The target is a bacterial Trm112 family protein: MMVSPELIEILACPETKQPVKLAEQDLVNKLNGLIEQGRLTNRAGKPVKDKMDAGLVREDGKFLYPIVEDIPVMLIDEGIPLEPL

The starting minibinder is: SAEELVAAATVAVNLIAGRPAGRRIYEAARRILRRLRRGERPSPDDVRELHDLVEDALIEFFPREIEEAARDLGTGEYTPEFMMAILARALARQ

The predicted pose of the binder on its target:
């Protein structure tokens, strides 16, 4: 069950309603490395435990919402701030 | 299908992500998808739970869109197709 381009076009940041787009593989690889090291935290301040298959980056580049096991995690608290990276 | 229900659930979560119902829908959908990815059939109880969670959220948050979709499609049955029709109307209204 892949996340289709059509679904991505419908989805938006759950906080700001900004469009999201598929993250580049390099960013996903970097974030998964940090997850493995226990060094990635979400905006709720909790460690991210699940490696992601892909991610959805908010148009302004400031937050990513992971796609885990083909399901987008479109929850405000699960957003991953990208500015500290 | 269970896949179609999960897709509808994902859109619902996106629309109501700041509410506790969004978390419950996400977790229920995740359980189903994990089984599907293993090539297993989802538990009928898990499918019913996700279906009911999405239906309850639509009734609570999108009653106008339910009425519009029901009129346009000629149905009151909460199939994944009907759920998606409701959600599309809700998205257009944001």
């Amino acid at each position: 069950m892949m996340v289709s381009p059509e679904l991505i076009e419908i989805l938006a940041c759950p906080e700001t309603k900004q469009p999201v787009k598929l993250a580049e593989q390099d960013l996903v690889n970097k974030l998964n490395g940090l997850i493995e090291q226990g060094r990635l935290t979400n905006r709720a301040g909790k460690p991210v435990k699940d490696k992601m298959d892909a991610g959805l980056v908010r148009e302004d580049g400031k937050f990513l919402y992971p796609i885990v096991e083909d399901i987008p995690v479109m929850l405000i608290d699960e957003g991953i701030p990208l500015e500290p990276l | 299908s269970a896949e179609e229900l999960v897709a509808a659930a994902t859109v619902a979560v996106n629309l109501i992500a700041g509410r506790p119902a969004g978390r419950r829908i996400y977790e229920a959908a995740r359980r189903i998808l994990r089984r599907l990815r293993r090539g297993e059939r989802p538990s009928p109880d898990d499918v019913r739970e996700l279906h009911d969670l999405v239906e309850d959220a639509l009734i609570e948050f999108f009653p106008r869109e339910i009425e519009e979709a029901a009129r346009d499609l000629g149905t009151g049955e909460y199939t994944p197709e009907f759920m998606m029709a409701i959600l599309a109307r809700a998205l257009a209204r944001q």

All structures and binding outcomes here are computed predictions, not measurements.

The first design changes binder tyrosine 26 to histidine and leucine 33 to serine, both in helix 2. Tyr26 lies against target Ile71, Val73 and Leu75, and Leu33 against Met1, Asp70 and Ile71. The result is a large predicted gain, and this design becomes the template, the best so far, on which further replacements are made. His26 keeps the tyrosine's partners, while Ser33 touches Ile71 and hydrogen bonds to the target's Glu69 backbone. Binder Val11 now reaches target Ile10, and binder Arg30 reaches Val68 and Ile71. Smaller side chains may let the helices settle closer, though neither replacement is tested alone.

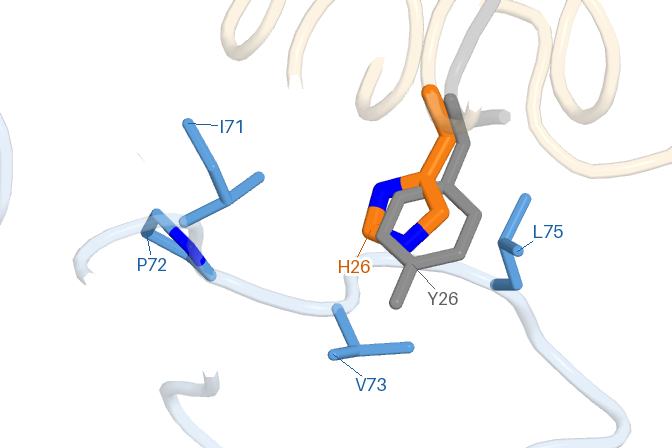
Tyrosine 26 to histidine beside target Ile71, Val73 and Leu75, with the old side chain gray, the new one orange and target residues blue. These views use one predicted model apiece and draw its polar contacts as dashes; the discussion ignores those that don't recur across predictions.

Next come valine 11 to methionine, in helix 1, and serine 33 to arginine. Val11 touches target Ile10, and Ser33 holds the Glu69 backbone. The calculation strongly disfavors the pair. Met11 still meets Ile10, but Arg33 trades the serine's hydrogen bond for one to the target's Met1 backbone and a salt bridge with Asp70. Binder His26 loses Ile71 and Arg30 loses Val68, suggesting that the new bonds come at the expense of neighboring packing.

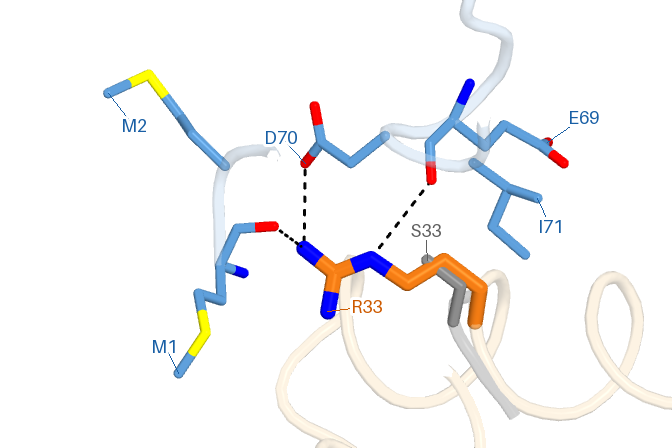
Serine 33 to arginine near target Met1, Glu69, Asp70 and Ile71.

Alanine 17 to tryptophan and glutamine 94 to threonine alter a binder loop residue resting on target Pro14 and the binder's last residue, which touches target Lys17. A large predicted loss follows. Trp17 adds contact with target Ile76, but binder Val13 loses Met74, and Thr94 only grazes the lysine. The bulky indole may prop the loop away from the target.

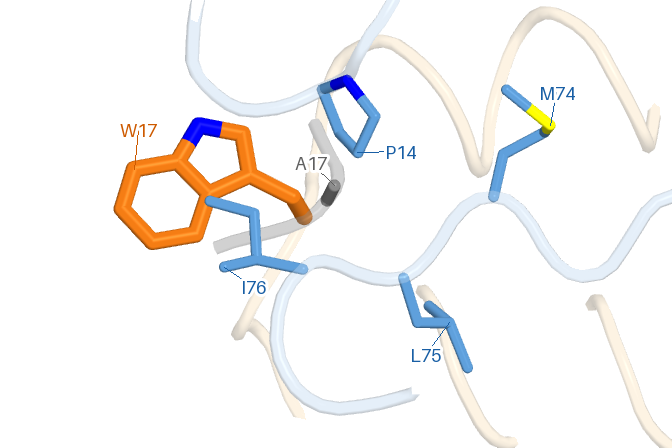
Alanine 17 to tryptophan beside target Pro14, Met74 and Ile76.

Another design pairs alanine 17 to serine, beside target Pro14, with isoleucine 59 to aspartate, at a helix 3 position with no lasting target contact. The prediction is essentially unchanged, so the template stays. Ser17 only brushes target Pro14, Met74 and Ile76, and Asp59 remains outside the interface. A small polar group appears to be tolerated in the loop.

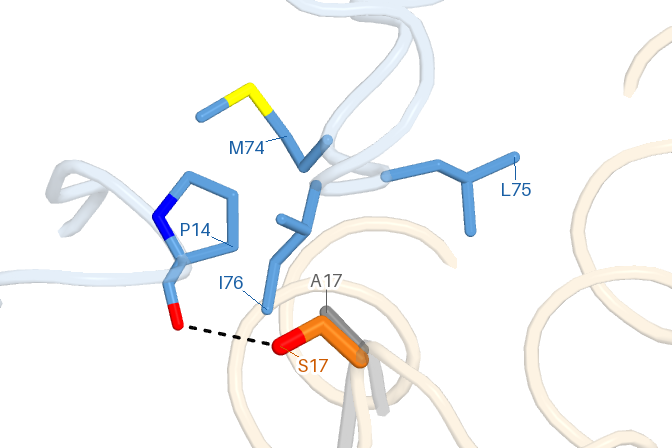
Alanine 17 to serine with target Pro14, Met74 and Ile76.

Valine 11 to arginine is combined with arginine 37 to glutamine. Val11 sits against target Ile10, while Arg37, in helix 2, touches target Glu69 and forms salt bridges with Asp53 and Asp70. This design is heavily disfavored by the calculation. Arg11 keeps Ile10, but Gln37 retains only Glu69. Either the missing salt bridges or a charge placed beside a hydrophobic side chain could be responsible.

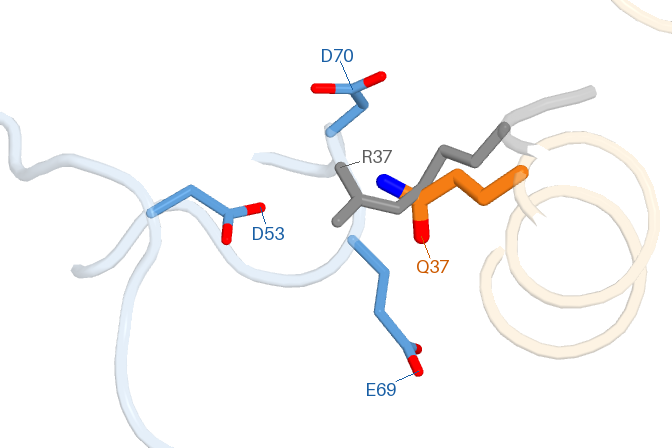
Arginine 37 to glutamine facing target Asp53, Glu69 and Asp70.

The next replacements are alanine 17 to lysine, at the contact with target Pro14, and arginine 23 to asparagine, where helix 2 forms a salt bridge with target Glu78. The predicted loss is large. The new lysine lies near the target's own Lys17, Asn23 merely skims target Leu75, and binder Val13 loses Met74. Charge repulsion and the broken salt bridge probably both contribute.

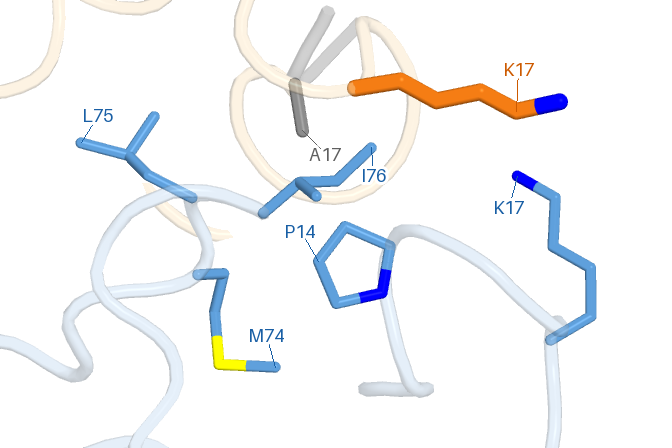
Binder alanine 17 to lysine near target Pro14 and Lys17.

Asparagine 14 to glutamine comes with arginine 23 to methionine. Asn14, in helix 1, touches target Leu11 and Met74 and hydrogen bonds to the Ala12 backbone, while Arg23 pairs with target Glu78. The calculation disfavors this design. Gln14 preserves the asparagine's contacts, and Met23 exchanges the salt bridge for contact with target Leu75. Binder Ala17 gains Ile76, while binder Leu91 loses Ile10. The added packing may not repay the missing charge pair.

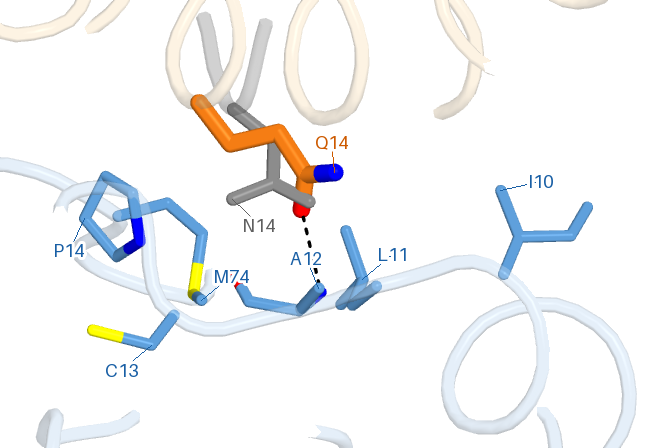
Asparagine 14 to glutamine among target Leu11, Ala12 and Met74.

In helix 5, alanine 88 to arginine accompanies leucine 91 to threonine. Ala88 has no consistent partner, and Leu91 leans on target Ile10. The outcome is a predicted gain, and both replacements enter the template. Arg88 and Thr91 each make only glancing contact with Ile10, so the contacts do not explain the improvement.

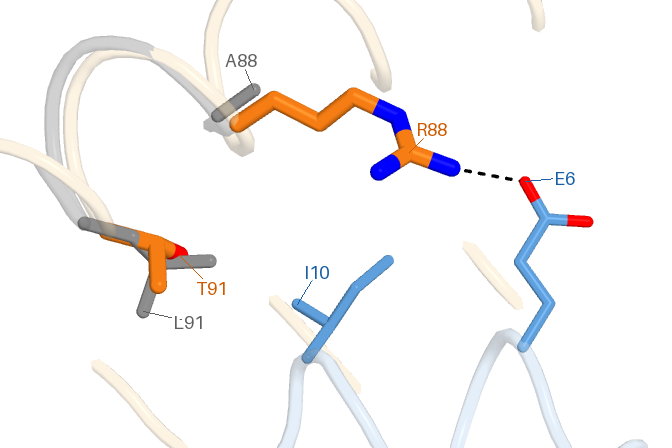
Alanine 88 to arginine and leucine 91 to threonine near target Glu6 and Ile10.

Now consider arginine 37 to histidine with glutamine 94 to aspartate. Arg37 bridges to target Asp53 and Asp70, and in this template Gln94 hydrogen bonds to target Lys17. The calculation finds little difference, and neither replacement is kept. His37 touches Glu69 and hydrogen bonds to Asp70, Asp94 forms a salt bridge with the lysine, and binder Val6 reaches target Ile71. These interactions may offset the loss of the arginine's salt bridges.

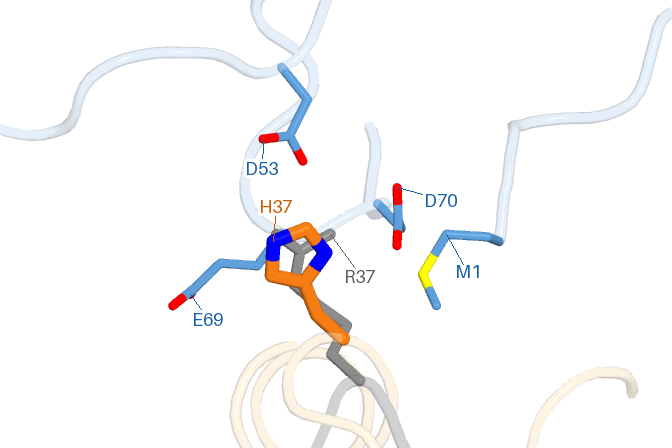
Arginine 37 to histidine beside target Asp53, Glu69 and Asp70.

Serine 33 to histidine is then paired with the same glutamine 94 to aspartate. The old residues hydrogen bond to the target's Glu69 backbone and Lys17, respectively. This time there is a predicted loss. Asp94 again pairs with the lysine, while His33 touches target Met2 and Ile71 and bonds to Asp70 instead of Glu69. Binder Glu3, Thr10 and His26 lose Met1, Leu11 and Ile71, respectively, which suggests that the ring disturbs the surrounding fit.

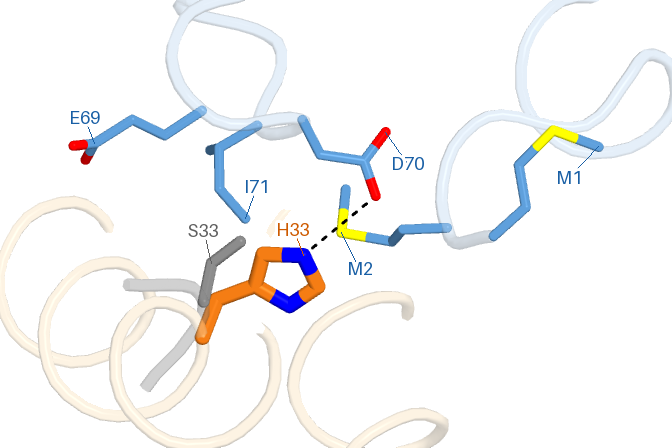
Serine 33 to histidine with target Met2, Glu69, Asp70 and Ile71.

At the same positions, serine 33 to phenylalanine and glutamine 94 to glutamate again replace the hydrogen bond partners of target Glu69 and Lys17. The pair is strongly disfavored by the calculation. Glu94 makes a salt bridge to the lysine, and Phe33 lies against target Met2, Asp70 and Ile71 without a hydrogen bond. Binder Glu3, His26 and Arg30 all give up packing, so a rigid ring again seems hard to accommodate.

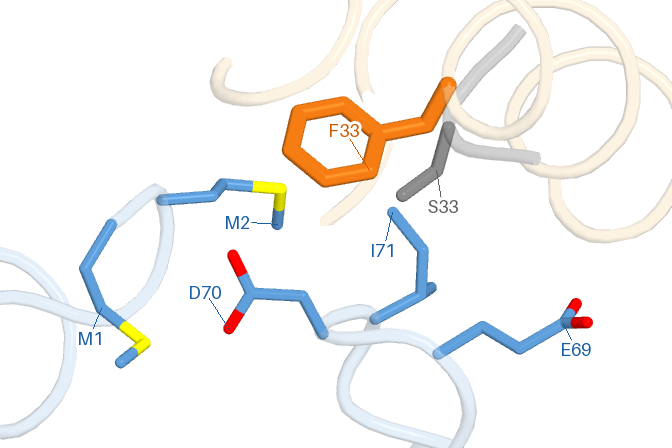
Serine 33 to phenylalanine near target Met2, Asp70 and Ile71.

Serine 33 to methionine and arginine 34 to lysine change neighbors that both hold target Glu69, by a backbone hydrogen bond and a salt bridge. Predicted binding stays about level, and the template is retained. Both bonds disappear, but Lys34 still touches Glu69, Met33 meets target Met2 and Ile71, and binder Val6 gains Ile71. Binder His26 also keeps Ile71, so a flexible, uncharged chain may fit at position 33 where rings and arginine fit poorly.

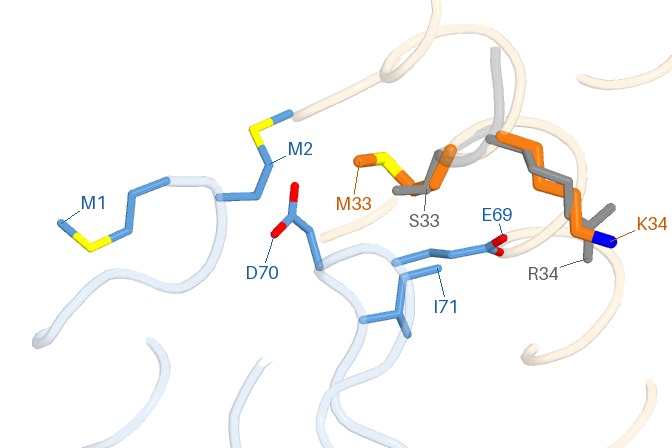
Serine 33 to methionine and arginine 34 to lysine beside target Met2, Glu69 and Ile71.

Also in helix 2, histidine 26 to tryptophan joins arginine 30 to isoleucine. His26 covers target Ile71, Val73 and Leu75, while Arg30 touches target Val68 and Ile71 and pairs with Asp50 and Glu69. Together they bring a large predicted loss. Trp26 lets go of Ile71, and Ile30 keeps the packing but cannot form salt bridges. Although binder Arg37 picks up a bridge to Glu69, the missing charge, the larger ring or both probably cost more.

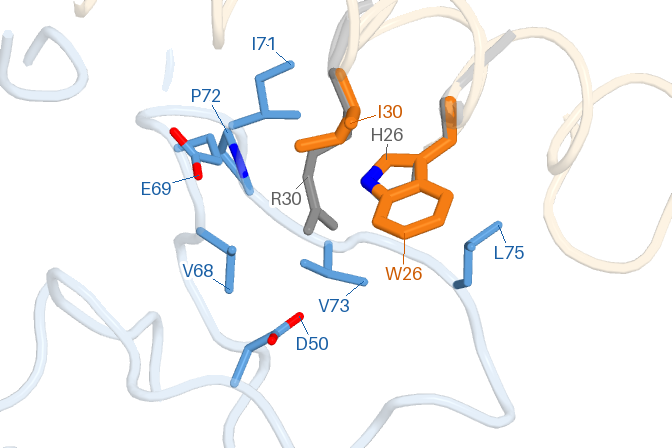
Histidine 26 to tryptophan and arginine 30 to isoleucine with target Asp50, Glu69, Ile71 and Val73.

Alanine 17 to serine returns, now with glycine 22 to alanine in helix 2. Ala17 rests on target Pro14, and Gly22 scarcely reaches target Leu75. The calculation favors this design, which becomes the template. Ser17 touches Pro14 and Ile76 and hydrogen bonds to the target backbone at Met74 and Ile76, while Ala22 remains marginal to the interface. The same serine brings no gain alongside Asp59, so alanine, a better helix former than glycine, may help position the loop for these bonds.

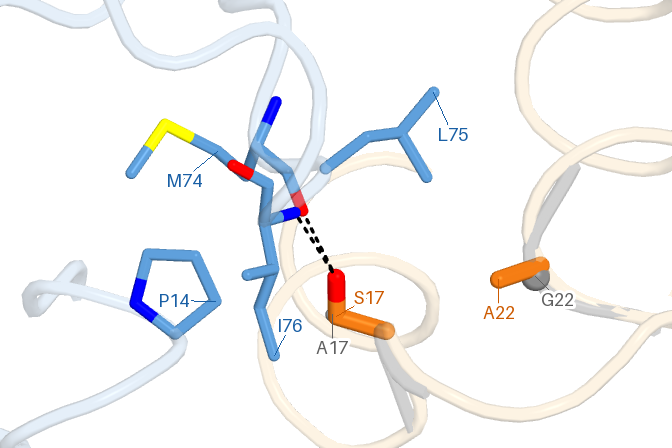
Alanine 17 to serine and glycine 22 to alanine near target Pro14, Met74, Leu75 and Ile76.

Glutamate 3 to leucine, in helix 1, is tried with arginine 88 to lysine. In the current template, Glu3 touches target Met1 and Arg88 lies against target Ile10. There is no clear predicted gain or loss, and the template stands. Each new residue keeps the same partner, suggesting that these contacts depend mostly on the side chains' hydrocarbon portions.

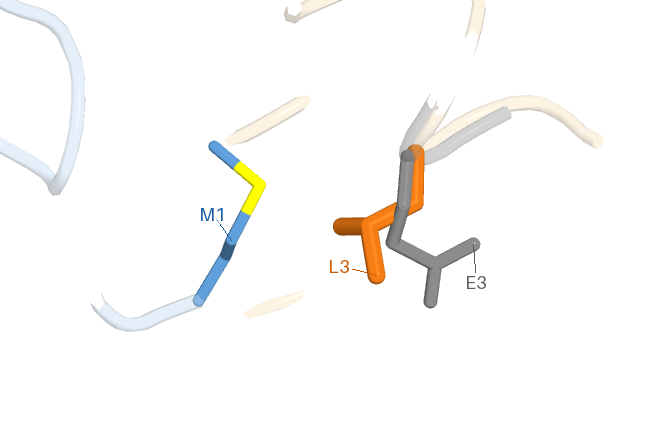
Glutamate 3 to leucine beside target Met1.

Arginine 48 to aspartate and isoleucine 59 to lysine both fall in helix 3, at positions without persistent target contacts. The calculation is indifferent, and neither is carried forward. The new residues also stay clear of the target, which probably explains why even a charge reversal matters so little.

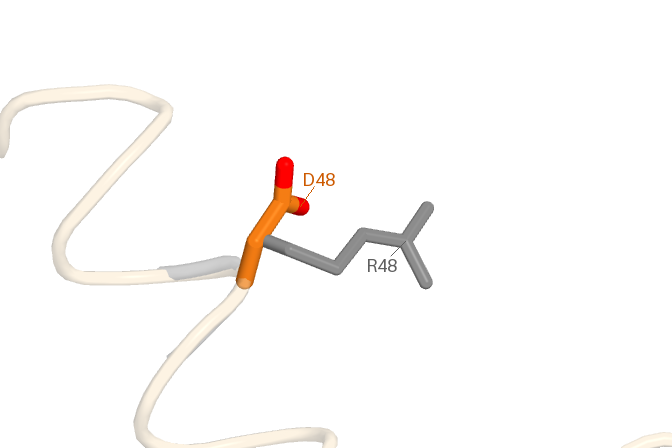
Arginine 48 to aspartate, with no target residue near enough to show.

Glutamate 3 to tryptophan is coupled with serine 17 to tyrosine. Glu3 contacts target Met1, and Ser17 bonds to the target backbone at Met74 and Ile76. A large predicted loss results. Trp3 shifts to target Met2 and Asp70, while Tyr17 touches Pro14 and Ile76 without the hydrogen bonds. Tyrosine's hydroxyl likely sits too far from the loop to stand in for serine's.

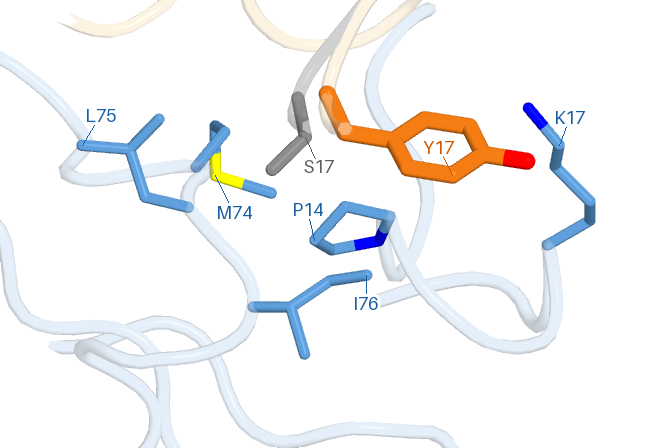
Serine 17 to tyrosine among target Pro14, Met74 and Ile76.

Serine 17 to isoleucine and arginine 37 to tyrosine replace the residue bonded to that same stretch of backbone and the one paired with target Asp53 and Asp70. The calculation disfavors them by a wide margin. Ile17 touches target Pro14, Leu75 and Ile76 but makes no hydrogen bonds, and binder Val13 and Asn14 lose Met74, with Val13 also losing Leu75. Tyr37 hydrogen bonds to Asp53 in place of the salt bridges. Crowding at the loop and the lost charge are both plausible causes.

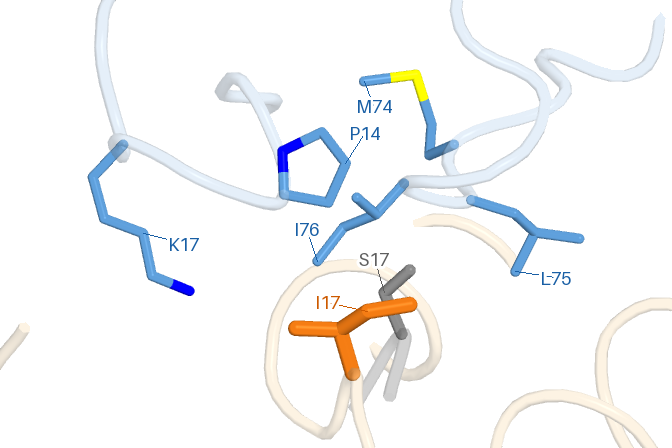
Serine 17 to isoleucine beside target Pro14, Met74, Leu75 and Ile76.

The best design overall carries alanine 17 to serine, glycine 22 to alanine, tyrosine 26 to histidine, leucine 33 to serine, alanine 88 to arginine and leucine 91 to threonine. It shows a large predicted gain over the start, and its interface is modelled with confidence.

Its sequence is: SAEELVAAATVAVNLISGRPAARRIHEAARRISRRLRRGERPSPDDVRELHDLVEDALIEFFPREIEEAARDLGTGEYTPEFMMAILRRATARQ

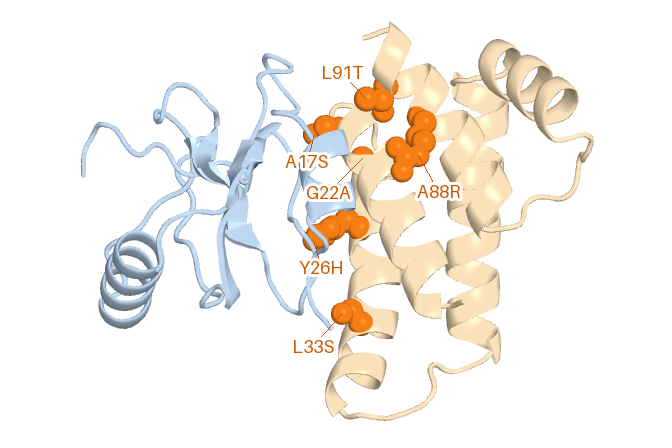
The final complex, with the target pale blue, the binder pale orange and side chains that differ from the start as orange spheres.

Against this target, the predictions favor a binder whose first two helices and connecting loop cover the stretch from Val68 to Ile76. Binder Thr10, Val13, Asn14 and His26 supply packing there, while Val11 covers target Ile10. Short polar side chains suit the target's exposed backbone: Asn14, Ser33 and Ser17, the last in company with Ala22. Arginines at binder positions 23, 30 and 37 match the acidic target residues Glu78, Asp50, Glu69, Asp53 and Asp70. Arg88 with Thr91 is also favored, for unclear reasons, and the tested helix 3 positions appear permissive.

Because the replacements come in pairs, blame for any one is an inference. Still, the predictions argue against large side chains at binder position 17, rings or arginine at 33, methionine or arginine at 11, and tryptophan at 26. They also favor keeping the salt bridges at 23, 30 and 37, whose removal breaks even only in a design that adds a salt bridge elsewhere.